# Mutations in an antibody Fv designed against a RelE/ParE family toxin

The target is a type II toxin-antitoxin system RelE/ParE family toxin from Flavobacteriaceae.

Target sequence: MSFLMKFSNESKLDLIEANTYYLAVSQELSAKFKLDVSETIDRITMNPEHFLKRYRHIKIVFTKVFPFGVHYLVEGDTVFIQRIMHQKRLYQ

Starting Fv, numbered sequentially along each chain: VH: QVQLQESGPGLVKPSQTLSLTCSFSGFSLSTSPMAIGWIRQPSGKGLEWLAHINFGDDTNYNPSLKSRLTISKDTSKNQVSLKITSVTAADTAVYFCARELFWRDAFDSWGQGTLVTVSS VL: DIQMTQSTSSLSASVGDRVTITCRASQSISGALNWYQQKPGKAVKLLIYWASYLYSGVPSRFSGSGSGTDYTLTISSLQQEDFATYFCQQRFSGPPTFGQGTKLEIK

Backbone model:
């Protein structure tokens, strides 16, 4: 059974902000960022319960090439993407 | 289950405005980083992208058709509409709506299409 | 606008054959290339996104490869249900654009 995906308002803004930044550099960099996010979401949806819980039922999986963490929780058959944050913002 | 369905007039006379509606279920533009796009296919020909509208109300149009196109959404009804003004026989085609995922840049779910014929 | 060219408009093959369909972009699209399957009267299906990623529920006999301007879709062992028209599509820059399609026919 595949998981449904829902994004918080903050995670949608996180995506737009990050993509806008990379797009200002080049079309290629924006495209690679989106691919990295897509692969990370695929890893999450293949086994949402696999990854370690970090805080308040939130799990974090990092993109492989770009320095972002995908923060999510799982309820029932739905993955709720909470944030897509640059790693430096995690330590602030 | 993600589903999309086009509805339209079937037959339109030249110079009139063609109005199309995409009704979808299983997702919402208000809760997901997605877009609804319109793609058409004239008989025996390839696919032509027309327009899209995304979750943040950004609209984009095919430059060659932009002056004739208007896309809009009604998020509460899960509907996206496309209008094409001043139609000619060249606008005869099957019209599809499809969902595009922002993070994949791909149309992952399509409607079955609706035929629109422009004829006098 | 980026033009997408599928040099073969139709291709005949038998069940069990390995089939390759090609697509060329007018400029490098850095792997931002999707493949779709179309059958008459049915919704178009996404097969491959980002040149080589298999969409959920698509049979593993489908695969994609390529980089830069040259891309291929491969069906490793053709099945009866695979006879359809196949389109490539770029989503790198500008309006999304499609190849003119390759019709895969039984013979």
């Amino acid at each position: 059974m595949s998981f449904l995906m829902k994004f918080s308002n903050e995670s949608k803004l996180d995506l737009i902000e990050a993509n806008t930044y990379y797009l200002a550099v080049s079309q290629e960099l924006s495209a690679k960022f989106k691919l990295d996010v897509s692969e990370t979401i695929d890893r999450i949806t293949m086994n949402p319960e696999h990854f370690l819980k970090r805080y308040r039922h939130i799990k974090i999986v990092f993109t492989k090439v770009f320095p972002f963490g995908v923060h999510y929780l799982v309820e029932g058959d739905t993955v709720f993407i909470q944030r897509i944050m640059h790693q430096k913002r995690l330590y602030q | 289950q993600v589903q999309l369905q086009e509805s339209g007039p079937g037959l339109v006379k030249p110079s009139q405005t063609l109005s199309l509606t995409c009704s979808f279920s299983g997702f919402s533009l208000s809760t997901s980083p997605m877009a609804i796009g319109w793609i058409r296919q004239p008989s025996g020909k390839g696919l032509e992208w027309l327009a899209h509208i995304n979750f943040g109300d950004d609209t984009n149009y095919n430059p060659s058709l932009k002056s004739r196109l208007t896309i809009s959404k009604d998020t509460s009804k899960n509907q996206v509409s496309l209008k094409i003004t001043s139609v000619t026989a060249a606008d005869t085609a099957v019209y599809f709506c499809a969902r595009e995922l922002f993070w994949r840049d791909a149309f992952d779910s399509w409607g079955q299409g609706t035929l629109v014929t422009v004829s006098s | 606008d980026i033009q997408m060219t599928q040099s073969t408009s139709s291709l005949s093959a038998s069940v069990g054959d390995r089939v390759t369909i090609t697509c060329r972009a007018s400029q490098s699209i850095s792997g931002a290339l999707n493949w779709y399957q179309q059958k008459p009267g049915k919704a178009v299906k996404l097969l491959i996104y980002w040149a080589s990623y298999l969409y959920s529920g698509v049979p593993s006999r489908f695969s994609g490869s390529g980089s830069g301007t040259d891309y291929t879709l491969t069906i490793s062992s053709l099945q009866q249900e695979d006879f359809a028209t196949y389109f490539c599509q770029q989503r790198f820059s500008g309006p999304p654009t499609f190849g003119q399609g390759t019709k895969l026919e039984i013979k």

Every structure and binding outcome here is a computed prediction, not a measurement.

## The heavy-chain loops

Problem: True or false: heavy T31->L, in CDR-H1, would cost the starting design some binding.

Solution: False; predicted binding is retained. Position 31 makes a backbone-to-backbone hydrogen bond with target F7 with either side chain, which may explain the tolerance. Heavy S32 also gains a hydrogen bond to the backbone of target M5. The starting design remains the incumbent, the best design so far.

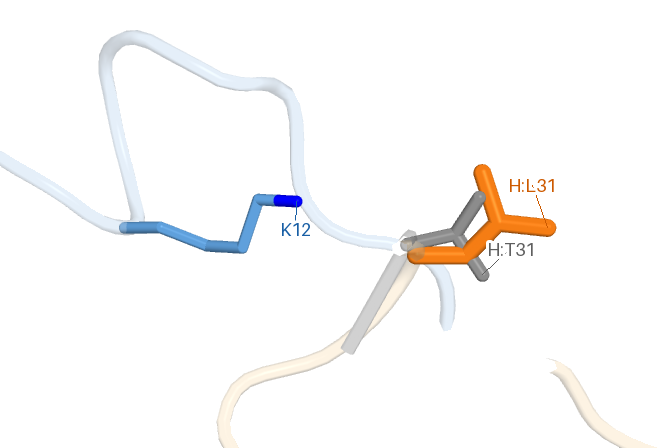
Heavy T31->L is shown near target K12, with the old side chain gray, the new one orange and the target blue. Only one of the repeated predictions is pictured each time, with dashes for its possible hydrogen bonds; the discussion ignores those that don't recur across predictions.

Problem: If the binder carried heavy F102->H, in CDR-H3, would its binding get stronger?

Solution: No, it is predicted to weaken greatly. Phenylalanine rests against target L15, N19 and K34, whereas the histidine mutant cannot be placed reliably. A smaller, more polar ring probably suits the leucine and the lysine's hydrocarbon stem poorly.

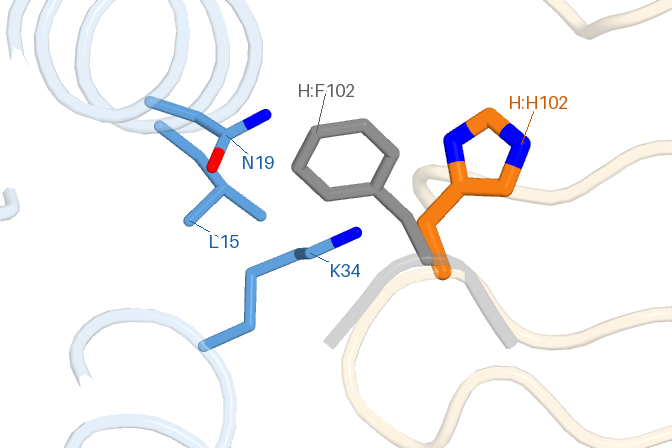
Heavy F102->H is shown with target L15, N19 and K34.

Problem: Does heavy D105->L, also in CDR-H3, undermine what the incumbent does well?

Solution: Yes, it severely undermines modelled binding. Aspartate forms a salt bridge with target K34, and with leucine the binding arrangement becomes uncertain. The likely cost is leaving the lysine's positive charge without its partner.

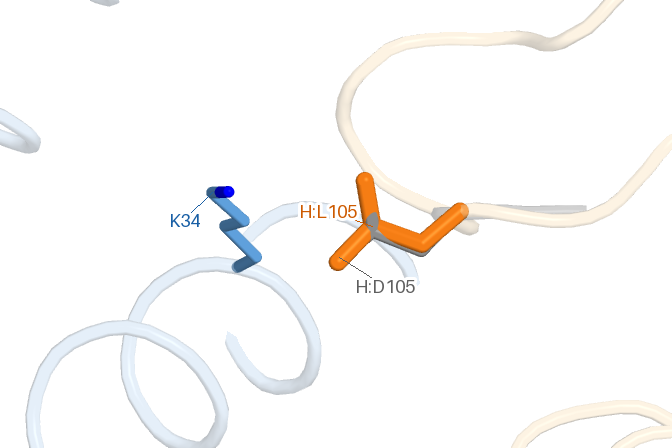
Heavy D105->L appears beside target K34.

Problem: True or false: heavy S32->Y, in CDR-H1, would cost the binder some binding.

Solution: False; it gains predicted binding. Serine only grazes target M5 and K12, while tyrosine lies against M5 and F7. Its large ring plausibly covers hydrophobic surface that serine cannot reach. This mutant becomes the incumbent.

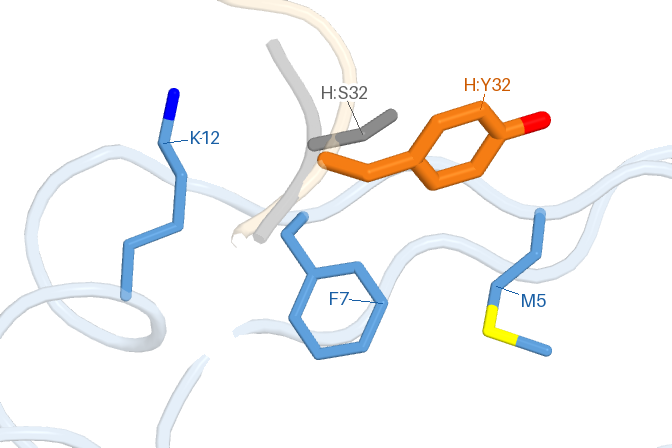
Heavy S32->Y is drawn with target M5, F7 and K12.

Problem: If the incumbent carried heavy Y32->D, would it bind more strongly?

Solution: No, it is expected to bind far more weakly. Tyrosine's contacts with target M5 and F7 give way to a complex with no dependable geometry. Aspartate removes the ring and brings a charge toward nonpolar side chains, probably an unfavorable exchange.

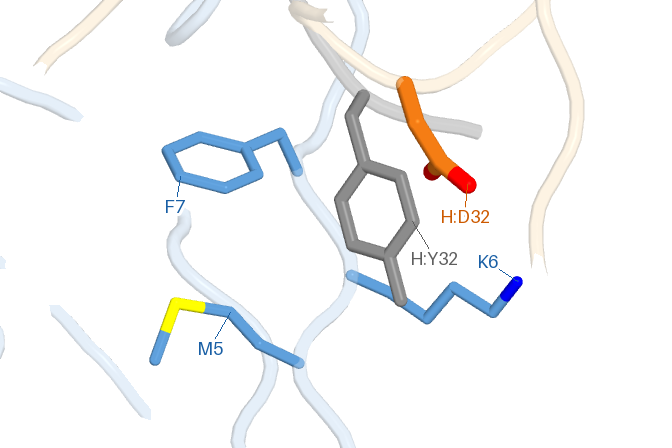
Heavy Y32->D is shown with target M5, K6 and F7.

## The light-chain loops and the helical face

Problem: Does light W50->L, in CDR-L2, undermine the incumbent's hold on the target?

Solution: Yes, predicted binding falls sharply. Tryptophan spans target A31, K34 and L35 on neighboring helical turns, and the leucine mutant has no trustworthy placement. Leucine is hydrophobic too, but presumably too small to cover that stretch.

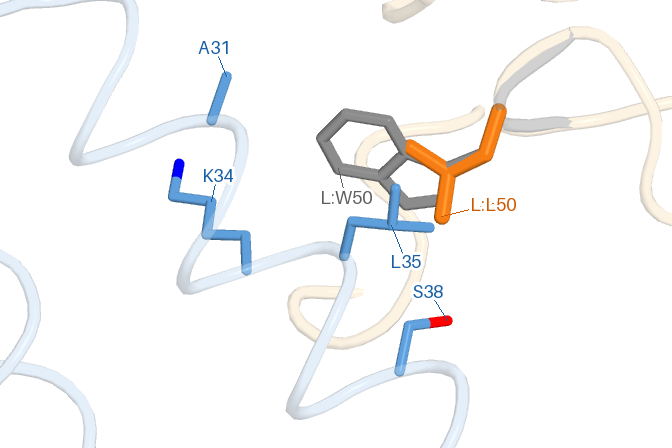
Light W50->L is overlaid on the incumbent's pose, with target A31, K34, L35 and S38.

Problem: True or false: light F92->N, in CDR-L3, would cost the binder some binding.

Solution: True, much of the computed binding is lost. Phenylalanine covers target Q27, E28 and A31, whereas the small, polar asparagine just brushes Q27. Elsewhere, heavy R104 loses its salt bridge to target D42, and heavy Y32 and P33 lose packing with target M5 and K12, respectively. New contacts from heavy F102 to target K34, and from heavy W103 to target L15 and K34, apparently cannot compensate.

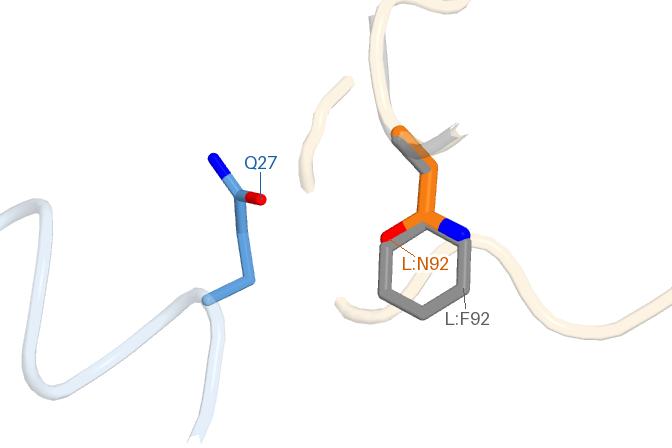
Light F92->N appears near target Q27, with the incumbent overlaid on the mutant's pose.

Problem: With light W50->I, would binding get stronger?

Solution: No, it is predicted to become much weaker. Tryptophan's packing against target A31, K34 and L35 has no reliably modelled counterpart in the mutant. As with leucine, a branched aliphatic group seems a poor substitute for a broad, flat ring.

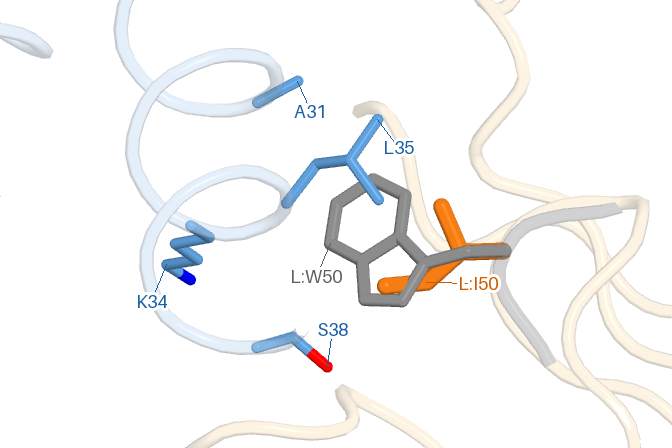
Light W50->I is overlaid on the incumbent's pose, with target A31, K34, L35 and S38.

Problem: Does light Y53->E, in CDR-L2, undermine what the incumbent already does?

Solution: Yes, modelled binding suffers badly. Tyrosine leans on target L35 and E39 and hydrogen-bonds to E39, while the mutant's position on the target is unresolved. Glutamate lacks both ring and hydroxyl, and its charge may be repelled by target E39 and nearby D42.

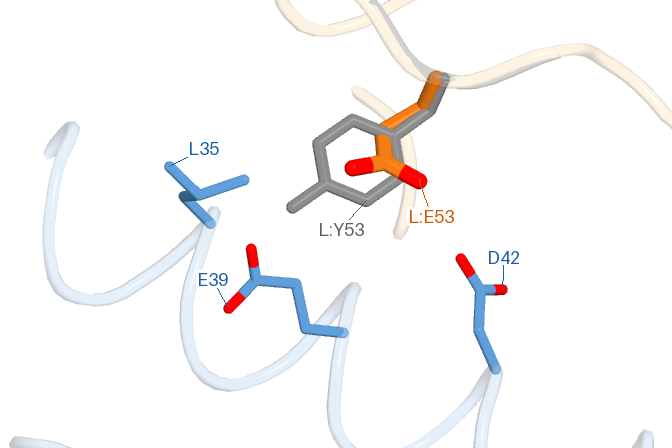
Light Y53->E is overlaid on the incumbent's pose, with target L35, E39 and D42.

Problem: True or false: light G31->V, in CDR-L1, would sacrifice some binding.

Solution: False; predicted binding improves. Glycine has no consistent target contact, and valine only skims target L35. Meanwhile, heavy Y32 stops packing against target M5, and light Y53 against target L35. These contacts do not explain the gain, though replacing a flexible glycine might steady the loop. The mutation joins heavy S32->Y in the incumbent.

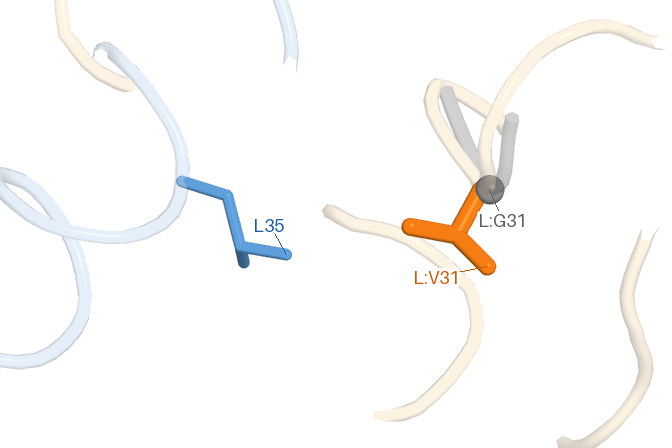
Light G31->V is drawn beside target L35.

## Heavy-chain contacts with strand and helices

Problem: If the incumbent now carried heavy Y32->S, would its binding get stronger?

Solution: No, it is expected to stay about the same. Here tyrosine hydrogen-bonds to the backbone of target M5 and rests on target F7, while serine scarcely reaches target K12. The contacts do not explain the tie, but tyrosine seems to matter less with light V31 present. The incumbent keeps heavy Y32.

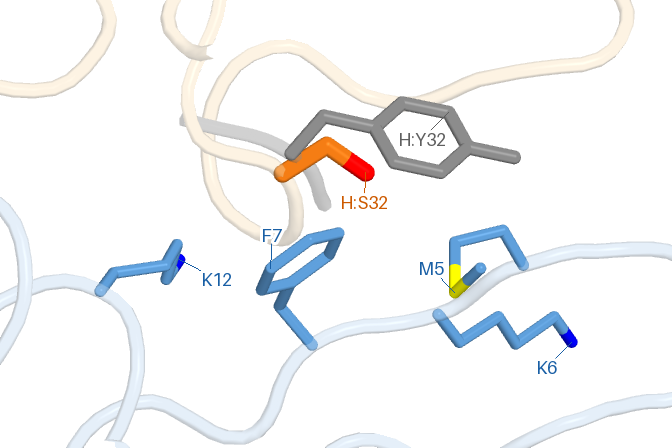
Heavy Y32->S is shown with target M5, K6, F7 and K12.

Problem: Does heavy F102->I undermine the incumbent's binding?

Solution: Yes, the predicted loss is large. Phenylalanine now nestles among target L15, I16, N19 and K34, and no convincing complex emerges with isoleucine. Hydrophobicity alone appears insufficient without the ring's size and shape.

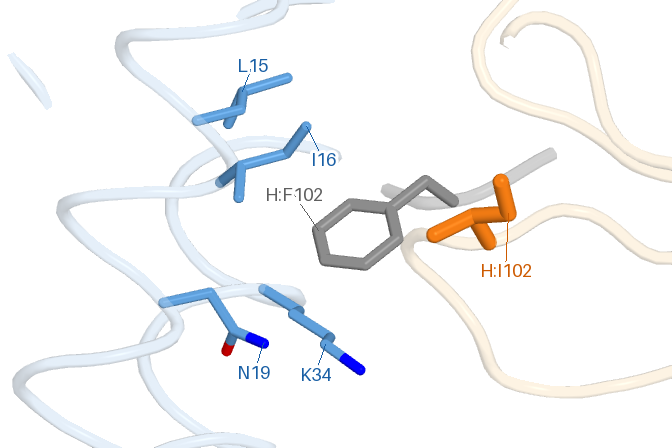
Heavy F102->I appears with target L15, I16, N19 and K34.

Problem: True or false: heavy F102->K would cost the binder some binding.

Solution: True, computed binding drops steeply. The ring that meets target L15, I16, N19 and K34 is gone, and the mutant cannot be positioned with confidence. Lysine may repel target K34, but the histidine and isoleucine results suggest a broader need for a nonpolar aromatic ring.

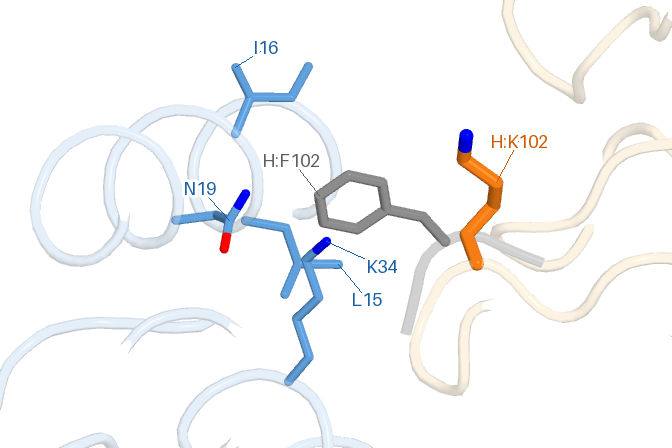
Heavy F102->K is drawn with target L15, I16, N19 and K34.

## The edges of the interface

Problem: If the binder carried light Y53->W, would it bind more tightly?

Solution: No, it is predicted to bind far less tightly. The incumbent's tyrosine both touches and hydrogen-bonds to target E39, while the tryptophan mutant's placement is doubtful. Since glutamate also fares poorly, the site may favor tyrosine's particular shape and hydroxyl.

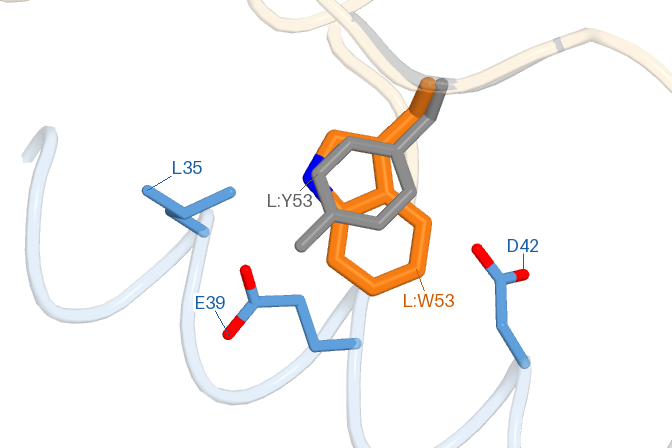
Light Y53->W is overlaid on the incumbent's pose, with target L35, E39 and D42.

Problem: Does light S93->T, in CDR-L3, undermine what the incumbent does well?

Solution: No, its modelled binding keeps pace. Serine makes only glancing contact with target Q27. Threonine, which keeps the hydroxyl and adds a methyl, sits against Q27 and hydrogen-bonds to it. Such a bond may merely replace one with water. The incumbent keeps serine.

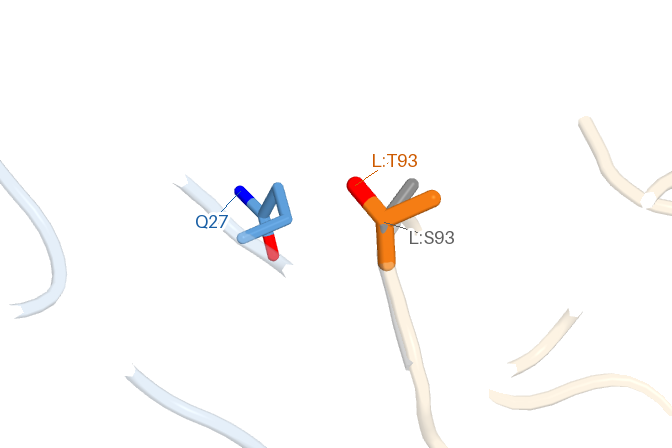
Light S93->T is shown beside target Q27.

Problem: True or false: heavy L29->Y, in CDR-H1, would cost the binder some binding.

Solution: False; it is predicted to gain binding. Leucine makes no lasting target contact, whereas the tyrosine residue hydrogen-bonds to target K12 through its backbone. Heavy T31 gains packing with target K6 and recovers its backbone bond to target F7. Heavy Y32 shifts its packing from target F7 to M5, and heavy F102 loses touch with target I16. The benefit may therefore be indirect, through how the loop sits along the target strand. The mutation is kept.

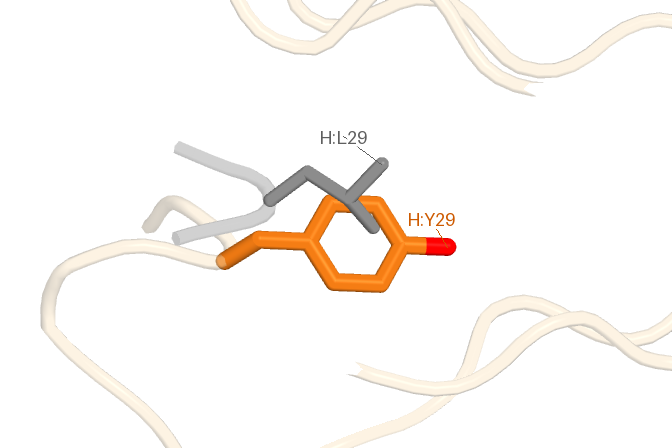
Heavy L29->Y is shown with no target residue close enough to draw.

## The whole interface

The best design combines heavy L29->Y, heavy S32->Y and light G31->V. It is predicted to bind far better than the start, and its interface is modelled with confidence.

Final sequence: VH: QVQLQESGPGLVKPSQTLSLTCSFSGFSYSTYPMAIGWIRQPSGKGLEWLAHINFGDDTNYNPSLKSRLTISKDTSKNQVSLKITSVTAADTAVYFCARELFWRDAFDSWGQGTLVTVSS VL: DIQMTQSTSSLSASVGDRVTITCRASQSISVALNWYQQKPGKAVKLLIYWASYLYSGVPSRFSGSGSGTDYTLTISSLQQEDFATYFCQQRFSGPPTFGQGTKLEIK

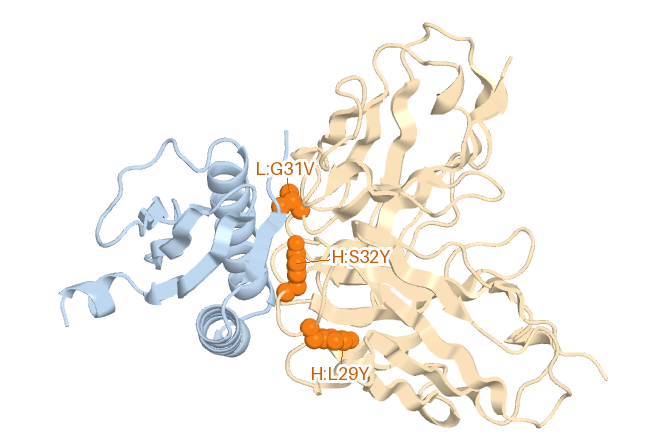
The final complex shows the target in pale blue, the binder in pale orange and the side chains changed from the start as orange spheres.

The predictions favor aromatic side chains against this target's helices: heavy F102 at target L15, N19 and K34, light W50 across target A31, K34 and L35, light F92 at target Q27, E28 and A31, and light Y53 at target E39. They also favor an acidic heavy D105 opposite target K34. Heavy P33, F55, W103 and R104 and light Y49 make further contacts, but no mutant tests them.

Along the target strand, CDR-H1 uses backbone hydrogen bonding and accepts threonine or leucine at heavy 31. Tyrosine is favored at heavy 29 and valine at light 31, perhaps for loop shape. Heavy 32 takes tyrosine, although serine does about as well alongside light V31, and light 93 takes serine or threonine.

The predictions argue against aspartate at heavy 32, glutamate facing target E39, and removing the charge at heavy 105. They also disfavor every replacement tried for heavy F102 and light W50, Y53 and F92, even by another hydrophobic or aromatic residue.